# Fitting an antibody to the helical face of an RH1 domain

The surface covered by this antibody is a helical stretch of a nematode RH1 domain-containing protein, with a mixture of nonpolar, polar and charged side chains.

Target sequence: MVSTEFACVMADSPSRNVTVVDIYDLAAVIGKDFERLIELFGSENFVSLLPKVISALELLESFAGRNERENQEIDRLKCAVERLEAEKRERKEGVLKFQQVFIC

Starting antibody Fv: VH: QVQLVQSGGEVKKPGASVKVSCKASGYTFTGYFLSWVRQAPGQGLEWMGWIIPHSGDTNYEQKFQGRVTMTTDTSTGTAYMELRSLTSDDTAVYYCARAHDGPGPIFNYGVLGVWGQGTTVTVSS VL: DIQLTQSPDSLAVSLGERATINCKSSQSLRLLFFPGDTLAWYQQKPGQPPKLLIYWADTRASGVPDRFSGSGSGTDFTLTISSLQAEDVAVYYCQQYRTLLYTFGGGTKVDIK

Computed backbone of the complex, before any changes:
Amino acid sequence: MVSTEFACVMADSPSRNVTVVDIYDLAAVIGKDFERLIELFGSENFVSLLPKVISALELLESFAGRNERENQEIDRLKCAVERLEAEKRERKEGVLKFQQVFIC
Amino acid sequence: QVQLVQSGGEVKKPGASVKVSCKASGYTFTGYFLSWVRQAPGQGLEWMGWIIPHSGDTNYEQKFQGRVTMTTDTSTGTAYMELRSLTSDDTAVYYCARAHDGPGPIFNYGVLGVWGQGTTVTVSS
Amino acid sequence: DIQLTQSPDSLAVSLGERATINCKSSQSLRLLFFPGDTLAWYQQKPGQPPKLLIYWADTRASGVPDRFSGSGSGTDFTLTISSLQAEDVAVYYCQQYRTLLYTFGGGTKVDIK
């Protein structure tokens, strides 16, 4: 039997979840667009938009971080359940073999 | 010559309100965040909140939420900070401060580059 | 809220010697939009408003002498005065603007020994 860590190595693909790194990449793109727009049109009309965008990106960062932690915990629990079920199965098999020896 | 000139010092009784003014000149008033910062005698700097003159949007530190109102008059280029229900703990020098004007001024929104001279508010019984 | 802890609370340095002031943040001050650390340093002399010295952790504001320098990243920052002058006697504050709720450090008083 291979280690249970091998069975629990990878659970997901990147397309199923937004990561904190994805939010940082989005923030970088938005930031560059803001710099360009300010250079072209001045800052006056964009200054009121900035705190709204920052708040939205920070909220997304918080959700992505929470989602990553929850997925990691689910994976740990799945590995723990698989390990305990395997241990339970081994005990049942040992008991059954012992009973067969005594009956025969 | 960018300047922020504040109203004169005030003496108030506990329970009263105070409204401090900050007259801006030498720049486009609506292009920059304005913060209010206070300093109790012998103490450090305490940020109270900011206002965006263009939109009137405000953001207040939790401690002052419900007691402070920040406003502007864009026609005169003047910012106001009103603090209500004063106690002796509100005795301080109150400053207005404008966001720094440097590369990418929107990204310097929290950098306090220009300061008013301060307004002393004394709350005593 | 992001908390800033300055150390030491006060320090005495001989004229011409190096003064070092530390600021530690409870969270990273790296800005999401732009590579950089959202930390500023201010100097305040008695009876005067604060004066901006450093922003973006290491960028000197216009008119600030070369002896003032900022360094550090993430959560740990330093203001260094390479050769203390008499006019540098003041209280120095760090300030974060990583979030829309700004905070200041408690201040560091610098005196001549």
């Amino acid at each position: 039997m291979v280690s249970t860590e091998f069975a629990c190595v990878m659970a997901d693909s990147p397309s199923r979840n937004v990561t904190v790194v994805d939010i940082y990449d989005l923030a970088a793109v938005i930031g560059k667009d803001f710099e360009r727009l300010i250079e072209l049109f001045g800052s006056e009309n964009f200054v009121s938009l900035l705190p709204k965008v920052i708040s939205a990106l920070e909220l997304l960062e918080s959700f992505a971080g929470r989602n990553e932690r929850e997925n990691q915990e689910i994976d740990r629990l799945k590995c723990a359940v698989e390990r305990l079920e395997a241990e339970k199965r081994e005990r049942k098999e040992g008991v059954l073999k012992f009973q067969q020896v005594f009956i025969c | 010559q960018v300047q922020l000139v504040q109203s004169g010092g005030e003496v108030k009784k506990p329970g009263a309100s105070v409204k401090v003014s900050c007259k801006a000149s030498g720049y486009t008033f609506t292009g920059y965040f304005l913060s209010w910062v206070r300093q109790a005698p012998g103490q450090g700097l305490e940020w109270m909140g900011w206002i965006i003159p263009h939109s009137g949007d405000t953001n207040y530190e939790q401690k002052f939420q419900g007691r402070v109102t920040m406003t502007t008059d864009t026609s005169t280029g003047t910012a106001y900070m009103e603090l209500r229900s004063l106690t002796s703990d509100d005795t301080a020098v109150y400053y207005c401060a404008r966001a720094h004007d440097g590369p990418g001024p929107i990204f310097n929104y929290g950098v306090l580059g220009v300061w008013g001279q301060g307004t002393t508010v004394t709350v005593s019984s | 809220d992001i908390q800033l802890t300055q150390s030491p609370d006060s320090l005495a340095v001989s004229l011409g010697e190096r003064a070092t002031i530390n600021c530690k943040s409870s969270q990273s001050l790296r800005l999401l939009f732009f590579p950089g650390d959202t930390l500023a340093w201010y100097q305040q002399k008695p009876g005067q408003p604060p004066k901006l010295l450093i922003y973006w952790a290491d960028t000197r504001a216009s008119g600030v002498p070369d002896r003032f320098s900022g360094s550090g990243s993430g959560t740990d920052f330093t203001l260094t005065i390479s050769s203390l002058q008499a006019e540098d006697v003041a209280v120095y504050y760090c300030q974060q603007y990583r979030t829309l709720l700004y905070t200041f450090g408690g201040g560091t008083k610098v005196d001549i020994k």

All structures and binding effects here are inferred by computation, not observed in experiments. Antibody residues are marked heavy or light and numbered sequentially along each chain, without an antibody numbering scheme. Each round makes replacements in the working design, the best one so far. At first this is the starting Fv, which cannot be placed reliably on the target.

## The light-chain loops

Round 1 makes light L32Y/F33L, and the variant is predicted to bind far better. A defined pose appears, with light Y32 against target Y24 and light L33 against target I30, G31 and V53. These CDR-L1 side chains plausibly give the loop a nonpolar foothold, though their contributions cannot be separated. Both are carried forward.

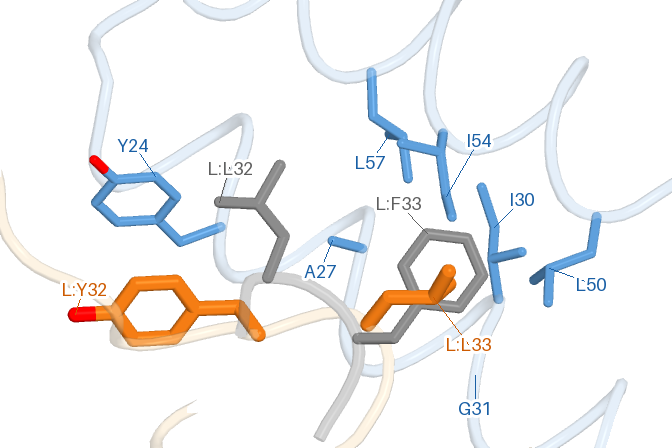
Light L32Y/F33L, with old side chains in gray, new ones in orange, and target residues including Y24, I30 and G31 in blue. In every panel, a dashed line is a polar contact in that particular model; only those that persist from model to model count as bonds in the text.

In round 2, light Y32E/L100I is predicted to bind far worse. Light Y32 had rested on target Y24 and light L100 on target P51 and I54, but now the pose is uncertain. Exchanging a ring for a charge could be responsible, as could moving the branch point of a fitted side chain. Neither replacement is kept.

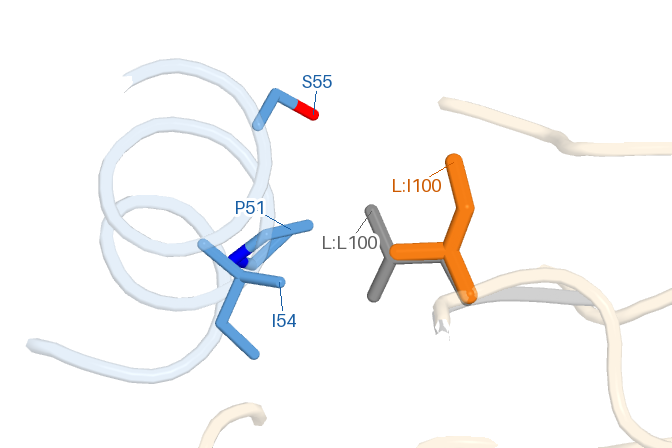
Light L100I, overlaid on the working design's pose, beside target P51, I54 and S55.

Round 3 pairs heavy T28N with light Y32I, and predicted binding is far worse. Heavy T28 only grazed target E44, whereas light Y32 lay against target Y24, and the variant has no dependable placement. The missing ring is the likelier cause, suggesting that nonpolar character alone is insufficient there. The working design stays.

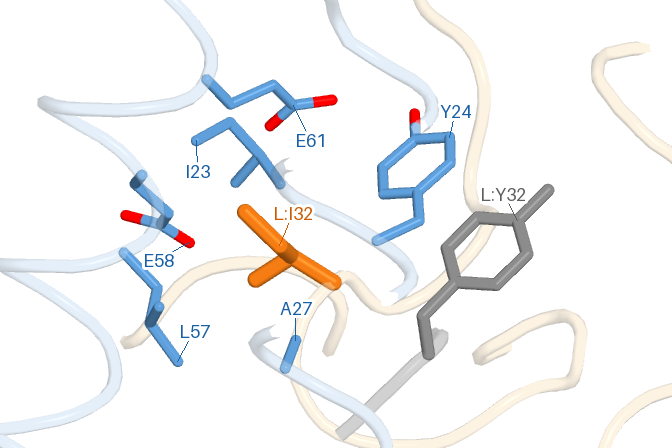
Light Y32I near target Y24, A27, L57 and E61.

## CDR-H3 and the surrounding loops

Round 4 tries heavy I106Y/F107Y, which is predicted to bind about as well and is not adopted. Heavy 106 goes from leaning on target E35 and I38 to just brushing E35. Heavy 107 keeps target I38 and L50, trades target F34 for S43, and adds a backbone hydrogen bond to target E35. The gains and losses may cancel.

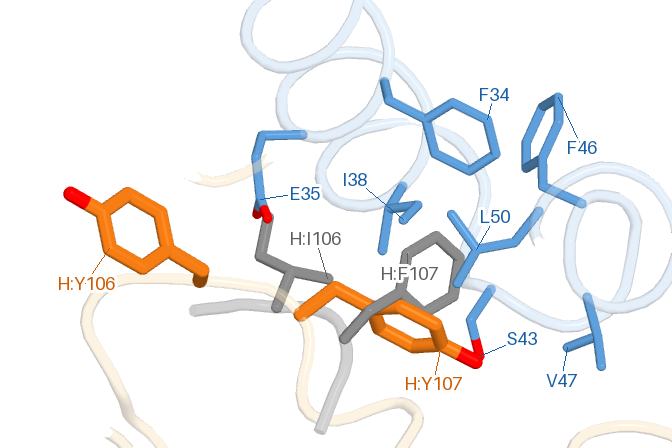
Heavy I106Y/F107Y with target F34, E35, I38, S43 and L50.

Heavy I106F and light T99S/Y102F, in round 5, leave predicted binding about the same. Heavy F106 meets target E35 and I38 more faintly than isoleucine did, light 99 still skims target E58, and light 102 makes no lasting contact either way. Heavy I52 gains target V47, but the replaced positions look peripheral, and the variant is set aside.

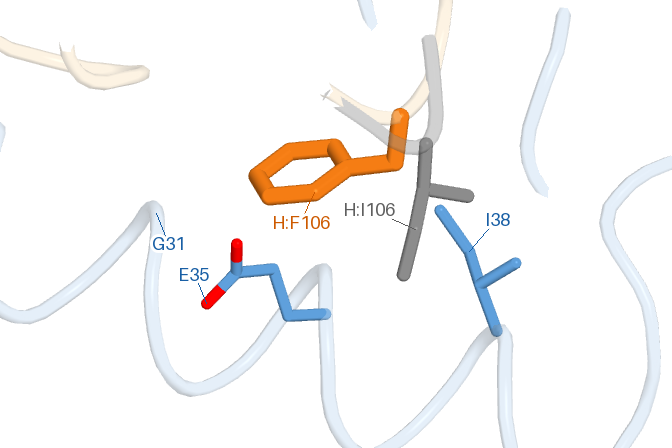
Heavy I106F beside target G31, E35 and I38.

Round 6 combines heavy Y109R with light T99G and is predicted to bind far worse. Heavy Y109 had covered target L50 and I54, while light T99 hardly reached target E58. No reliable pose remains, and the pair is dropped. Arginine's charge probably suits that nonpolar patch poorly, although glycine could also loosen CDR-L3.

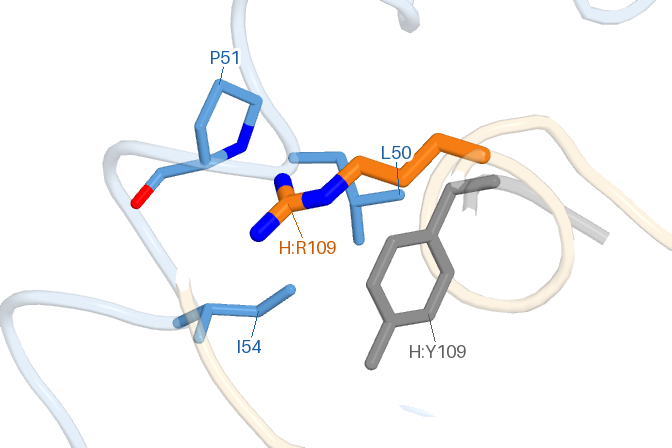
Heavy Y109R, overlaid on the working design's pose, with target L50, P51 and I54.

With heavy Y109M and light F34R, round 7 is also predicted to bind far worse. The original rings lay on target L50 and I54 (heavy Y109) and on target G31, F34 and L50 (light F34). Without them the placement becomes uncertain. Methionine lacks a broad flat face and arginine brings charge to an oily surface, so either may be at fault. Both are discarded.

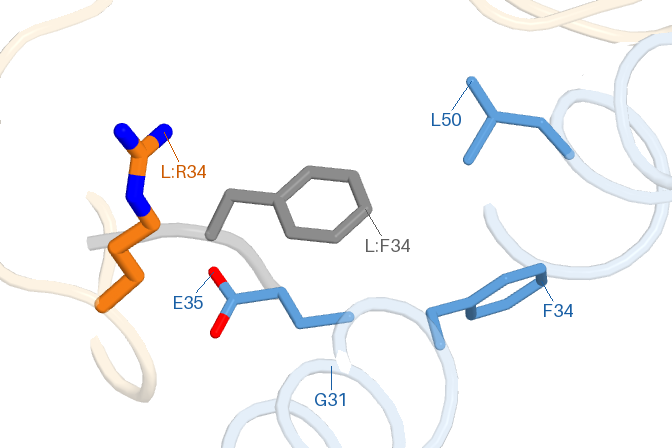
Light F34R, placed on the working design's pose, near target G31, F34, E35 and L50.

Round 8 introduces heavy D57Y and light L33Q, giving far worse predicted binding. Heavy D57 had formed a salt bridge with target K52, which tyrosine cannot reproduce. Light L33 had nestled against target I30, G31 and V53, where a polar amide would find few partners. Either loss could explain why the variant finds no clear pose, and the working design stands.

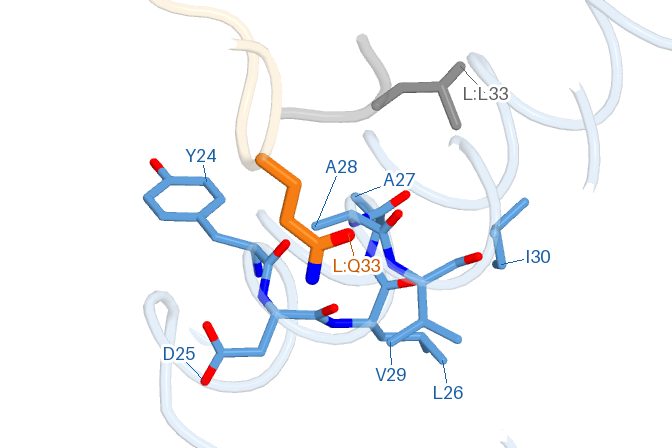
Light L33Q, overlaid on the working design's pose, along target Y24 through I30.

Round 9 makes heavy I106F and light L31A/T99S, and this variant is predicted to bind better. The replaced residues' own contacts do not explain it: heavy 106 lets go of target E35 and I38, light 31 has no persistent contact before or after, and light 99 still grazes target E58.

Elsewhere, heavy F107 gains target V47, light Y32 shifts from target Y24 onto I54 and L57, and light F34 leaves target G31. Round 5 shared two of these replacements, so light L31A may help reseat the loop, although that round also differed at light 102. All three enter the working design.

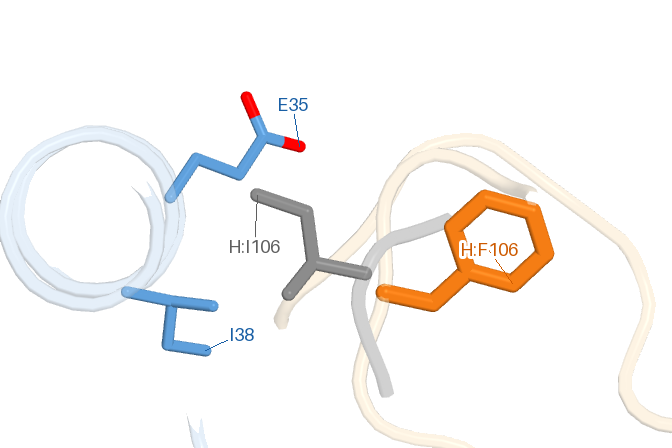
Heavy I106F with target E35 and I38.

## The nonpolar patch and CDR-L1

In round 10, heavy F33I/F107Y with light L33T is predicted to bind far worse. Heavy 33 keeps target V47 but loses P51, and heavy 107 leaves target I38, S43, V47 and L50 for I54. Light L33 had spanned target A27, I30, G31, F34, V53 and L57, of which threonine reaches only A27 and G31.

Other side chains rearrange too, with heavy F106 moving onto target L50 and I54 and heavy Y109 losing I54. Since heavy F107Y was tolerated in round 4, the two smaller side chains are the stronger suspects. Nothing is retained.

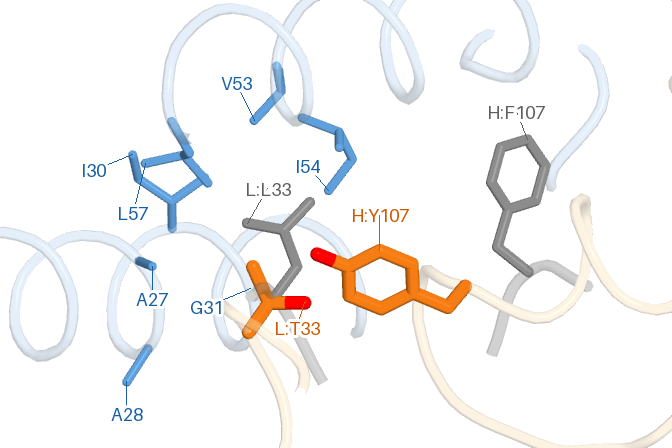
Light L33T and heavy F107Y with target A27, I30, G31, V53, I54 and L57.

Round 11 tests light Y32V/F34Y, and the prediction is far worse binding. Light Y32 had stretched over target I54, L57, E58 and E61, hydrogen bonding to E61, whereas valine holds only L57. Light 34 withdraws from target F34 and L50 and scarcely meets target E35. Short reach at one position and a hydroxyl that is hard to bury at the other are both plausible costs. The pair is rejected.

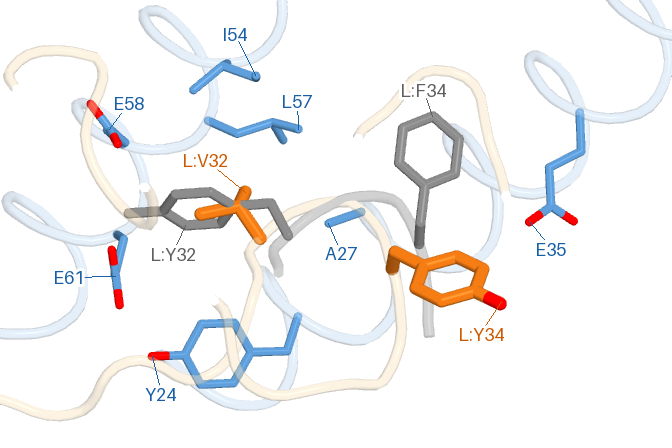
Light Y32V/F34Y among target E35, I54, L57, E58 and E61.

Heavy Y32K/F33Y and light S99R make up round 12, with predicted binding essentially unchanged. Heavy 32 stays out of steady contact. Heavy Y33 retains target V47 and P51 and adds a hydrogen bond to the V47 backbone. Light R99 presses on target E58, which serine only brushed, and forms a salt bridge with target E61, while light F34 loses target L50. New polar bonds may only repay the cost of displacing water. The working design is unchanged.

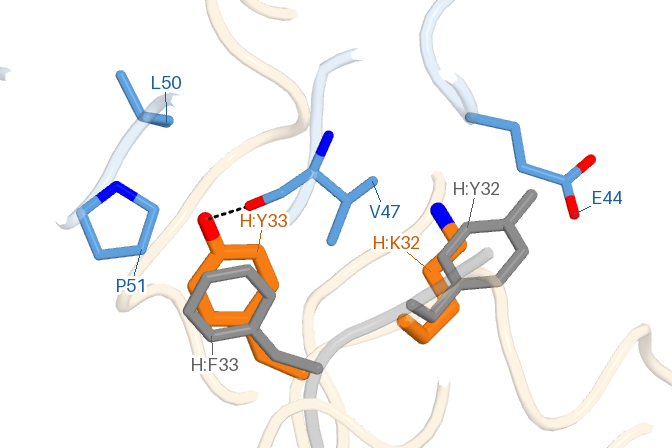
Heavy Y32K/F33Y beside target E44, V47, L50 and P51.

Round 13, light Y32A/S99H, is predicted to bind far worse. Light H99 gains a hydrogen bond to target E58, but light A32 gives up the tyrosine's hold on target I54, L57, E58 and E61 and merely skims target A27 and A28. Light L33 also loses target F34, and light L100 loses target S55. The new bond apparently cannot offset the lost packing, and the variant is dropped.

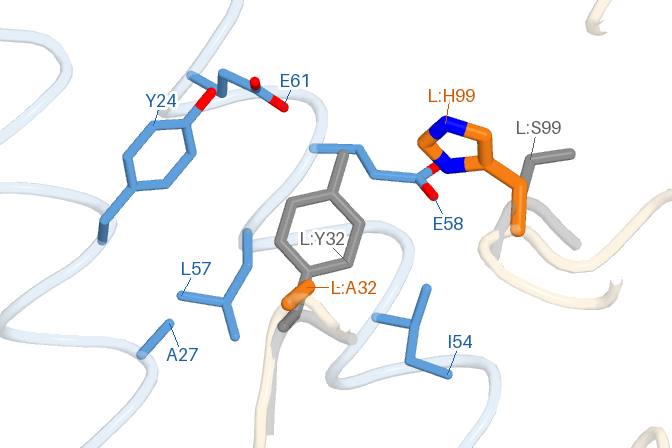
Light Y32A/S99H near target A27, I54, L57, E58 and E61.

Round 14 brings heavy G31A and light Y32L, which together are predicted to bind about as well as the working design. Heavy A31 settles against target E44, where glycine had only grazed target E44 and V47. Light L32 lacks the hydrogen bond to target E61 but covers target Y24, L57 and E58. That bond therefore seems dispensable, and leucine may fit where isoleucine and valine, which branch closer to the backbone, do not. The variant is not carried forward.

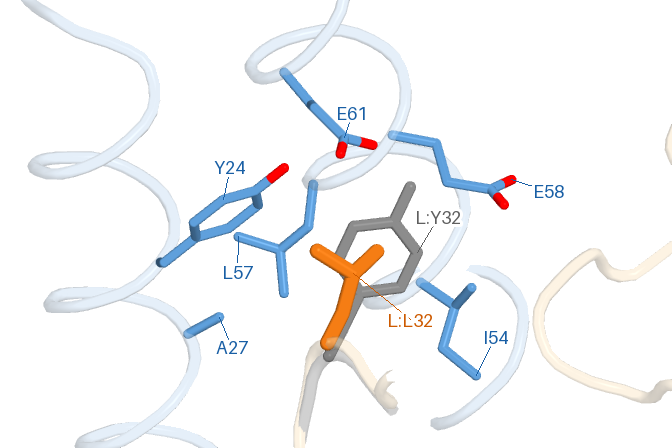
Light Y32L with target Y24, L57, E58 and E61.

## The edges of the site

In round 15, light Y32F/L33F/R98Q makes little difference to predicted binding. Light F32 loses the hydrogen bond but lies across target Y24, A27, L57, E58 and E61. Light F33 remains in the nonpolar patch, exchanging target A27 and I30 for L50 and I54. Light 98 swaps its salt bridge with target E61 for a hydrogen bond to target Y24.

Light R30 also gains target Y24, while heavy F107 and light F34 shed some contacts. Large nonpolar side chains appear able to stand in for one another here, but the working design remains.

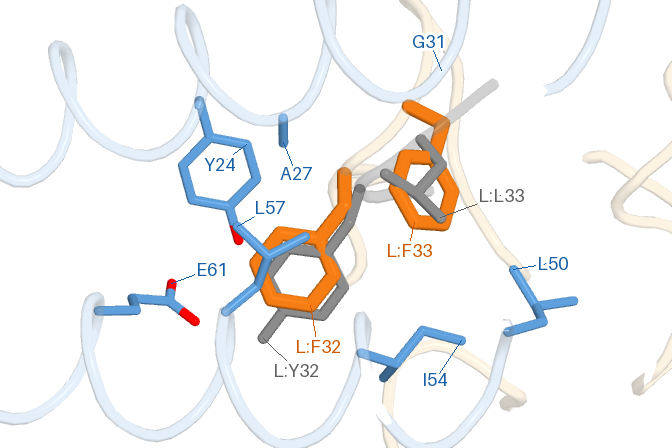
Light Y32F/L33F among target Y24, G31, L50, I54 and L57.

Round 16 makes light R98K/Y102F, and the result is predicted to bind better. Light K98 preserves the salt bridge with target E61 and adds a hydrogen bond to target Y24. Light R30 and Y32 also come to rest on Y24, though light F34 loses target L50. Lysine's link to both partners is an appealing explanation. Light 102 has no regular contact in either form, but an indirect contribution is possible. Both replacements join the working design.

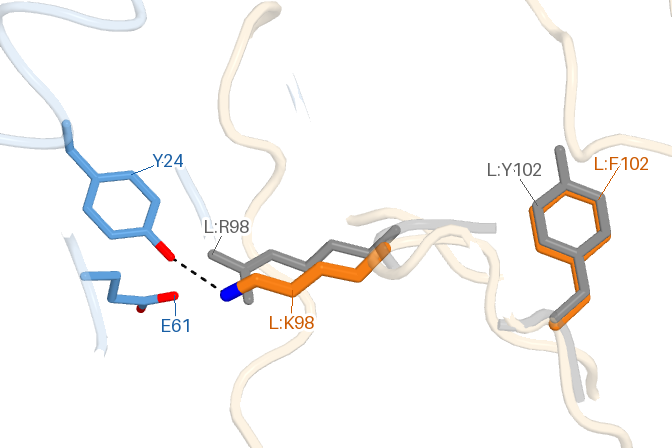
Light R98K/Y102F with target Y24 and E61.

Round 17 joins heavy T30L/G31N to light Y32H and is predicted to bind far worse. Leucine cannot reproduce the hydroxyl of heavy T30, a residue that had hydrogen bonded to target E44, and asparagine adds bulk where heavy G31 skimmed target E44 and V47. Histidine offers a smaller, more polar ring where light Y32 covered target Y24, I54, L57, E58 and E61. Any of these could account for the loss of a credible pose, and none is kept.

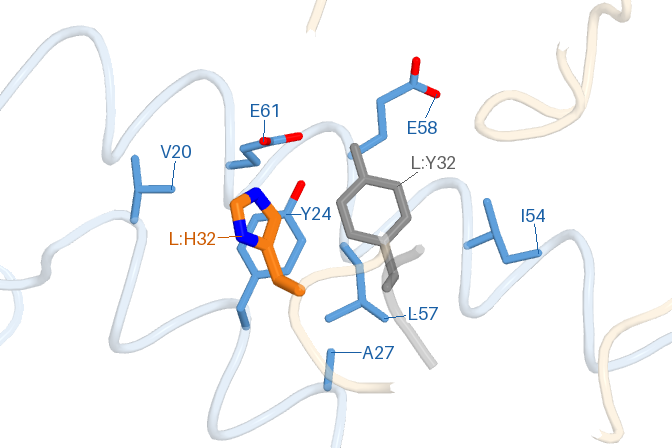
Light Y32H, placed on the working design's pose, near target Y24, I54, L57 and E61.

## The whole interface

The best design overall comes from round 16 and carries heavy I106F and light L31A/L32Y/F33L/R98K/T99S/Y102F. It is predicted to bind far better than the starting Fv, with moderate confidence in the modelled interface.

Final design: VH: QVQLVQSGGEVKKPGASVKVSCKASGYTFTGYFLSWVRQAPGQGLEWMGWIIPHSGDTNYEQKFQGRVTMTTDTSTGTAYMELRSLTSDDTAVYYCARAHDGPGPFFNYGVLGVWGQGTTVTVSS VL: DIQLTQSPDSLAVSLGERATINCKSSQSLRAYLFPGDTLAWYQQKPGQPPKLLIYWADTRASGVPDRFSGSGSGTDFTLTISSLQAEDVAVYYCQQYKSLLFTFGGGTKVDIK

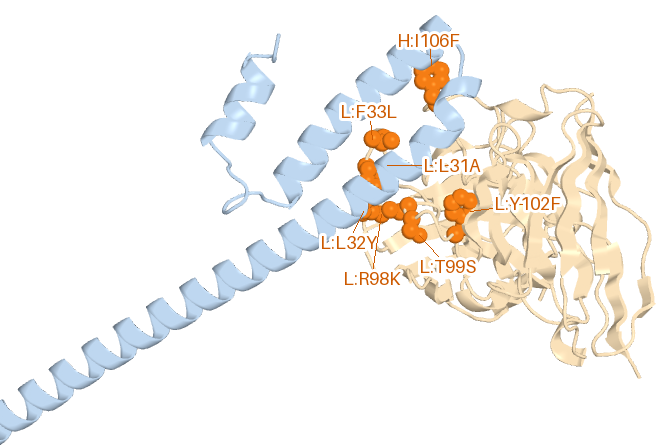
The final complex, with the target in pale blue, the antibody in pale orange, and side chains that differ from the start as orange spheres.

The predictions favor broad nonpolar coverage of this helical face, although every round changes several residues, so single-position preferences remain inferences. Light 33 suits leucine, or phenylalanine, against target G31, F34, V53 and L57. Light 32 suits tyrosine across target Y24, L57 and E61, with phenylalanine or leucine tolerated. Context matters, since the starting Fv has light L32 and F33 together and lacks a clear pose. Heavy Y109 supplies a ring over target L50 and I54, while heavy F33, W50 and I52 and light L100 gather around target P51.

At the edges, the favored design provides polar partners: heavy D57 for target K52, heavy T30 for target E44, and light K98 for target Y24 and E61. Heavy 106 and light 99 allow some variety, and extra polar bonds do not by themselves ensure better predicted binding.

The predictions argue against small, beta-branched or charged residues, or histidine, at light 32, and against polar residues at light 33. They also discourage giving up the ring at heavy 109, adding charge or a hydroxyl at light 34, and removing the acid at heavy 57.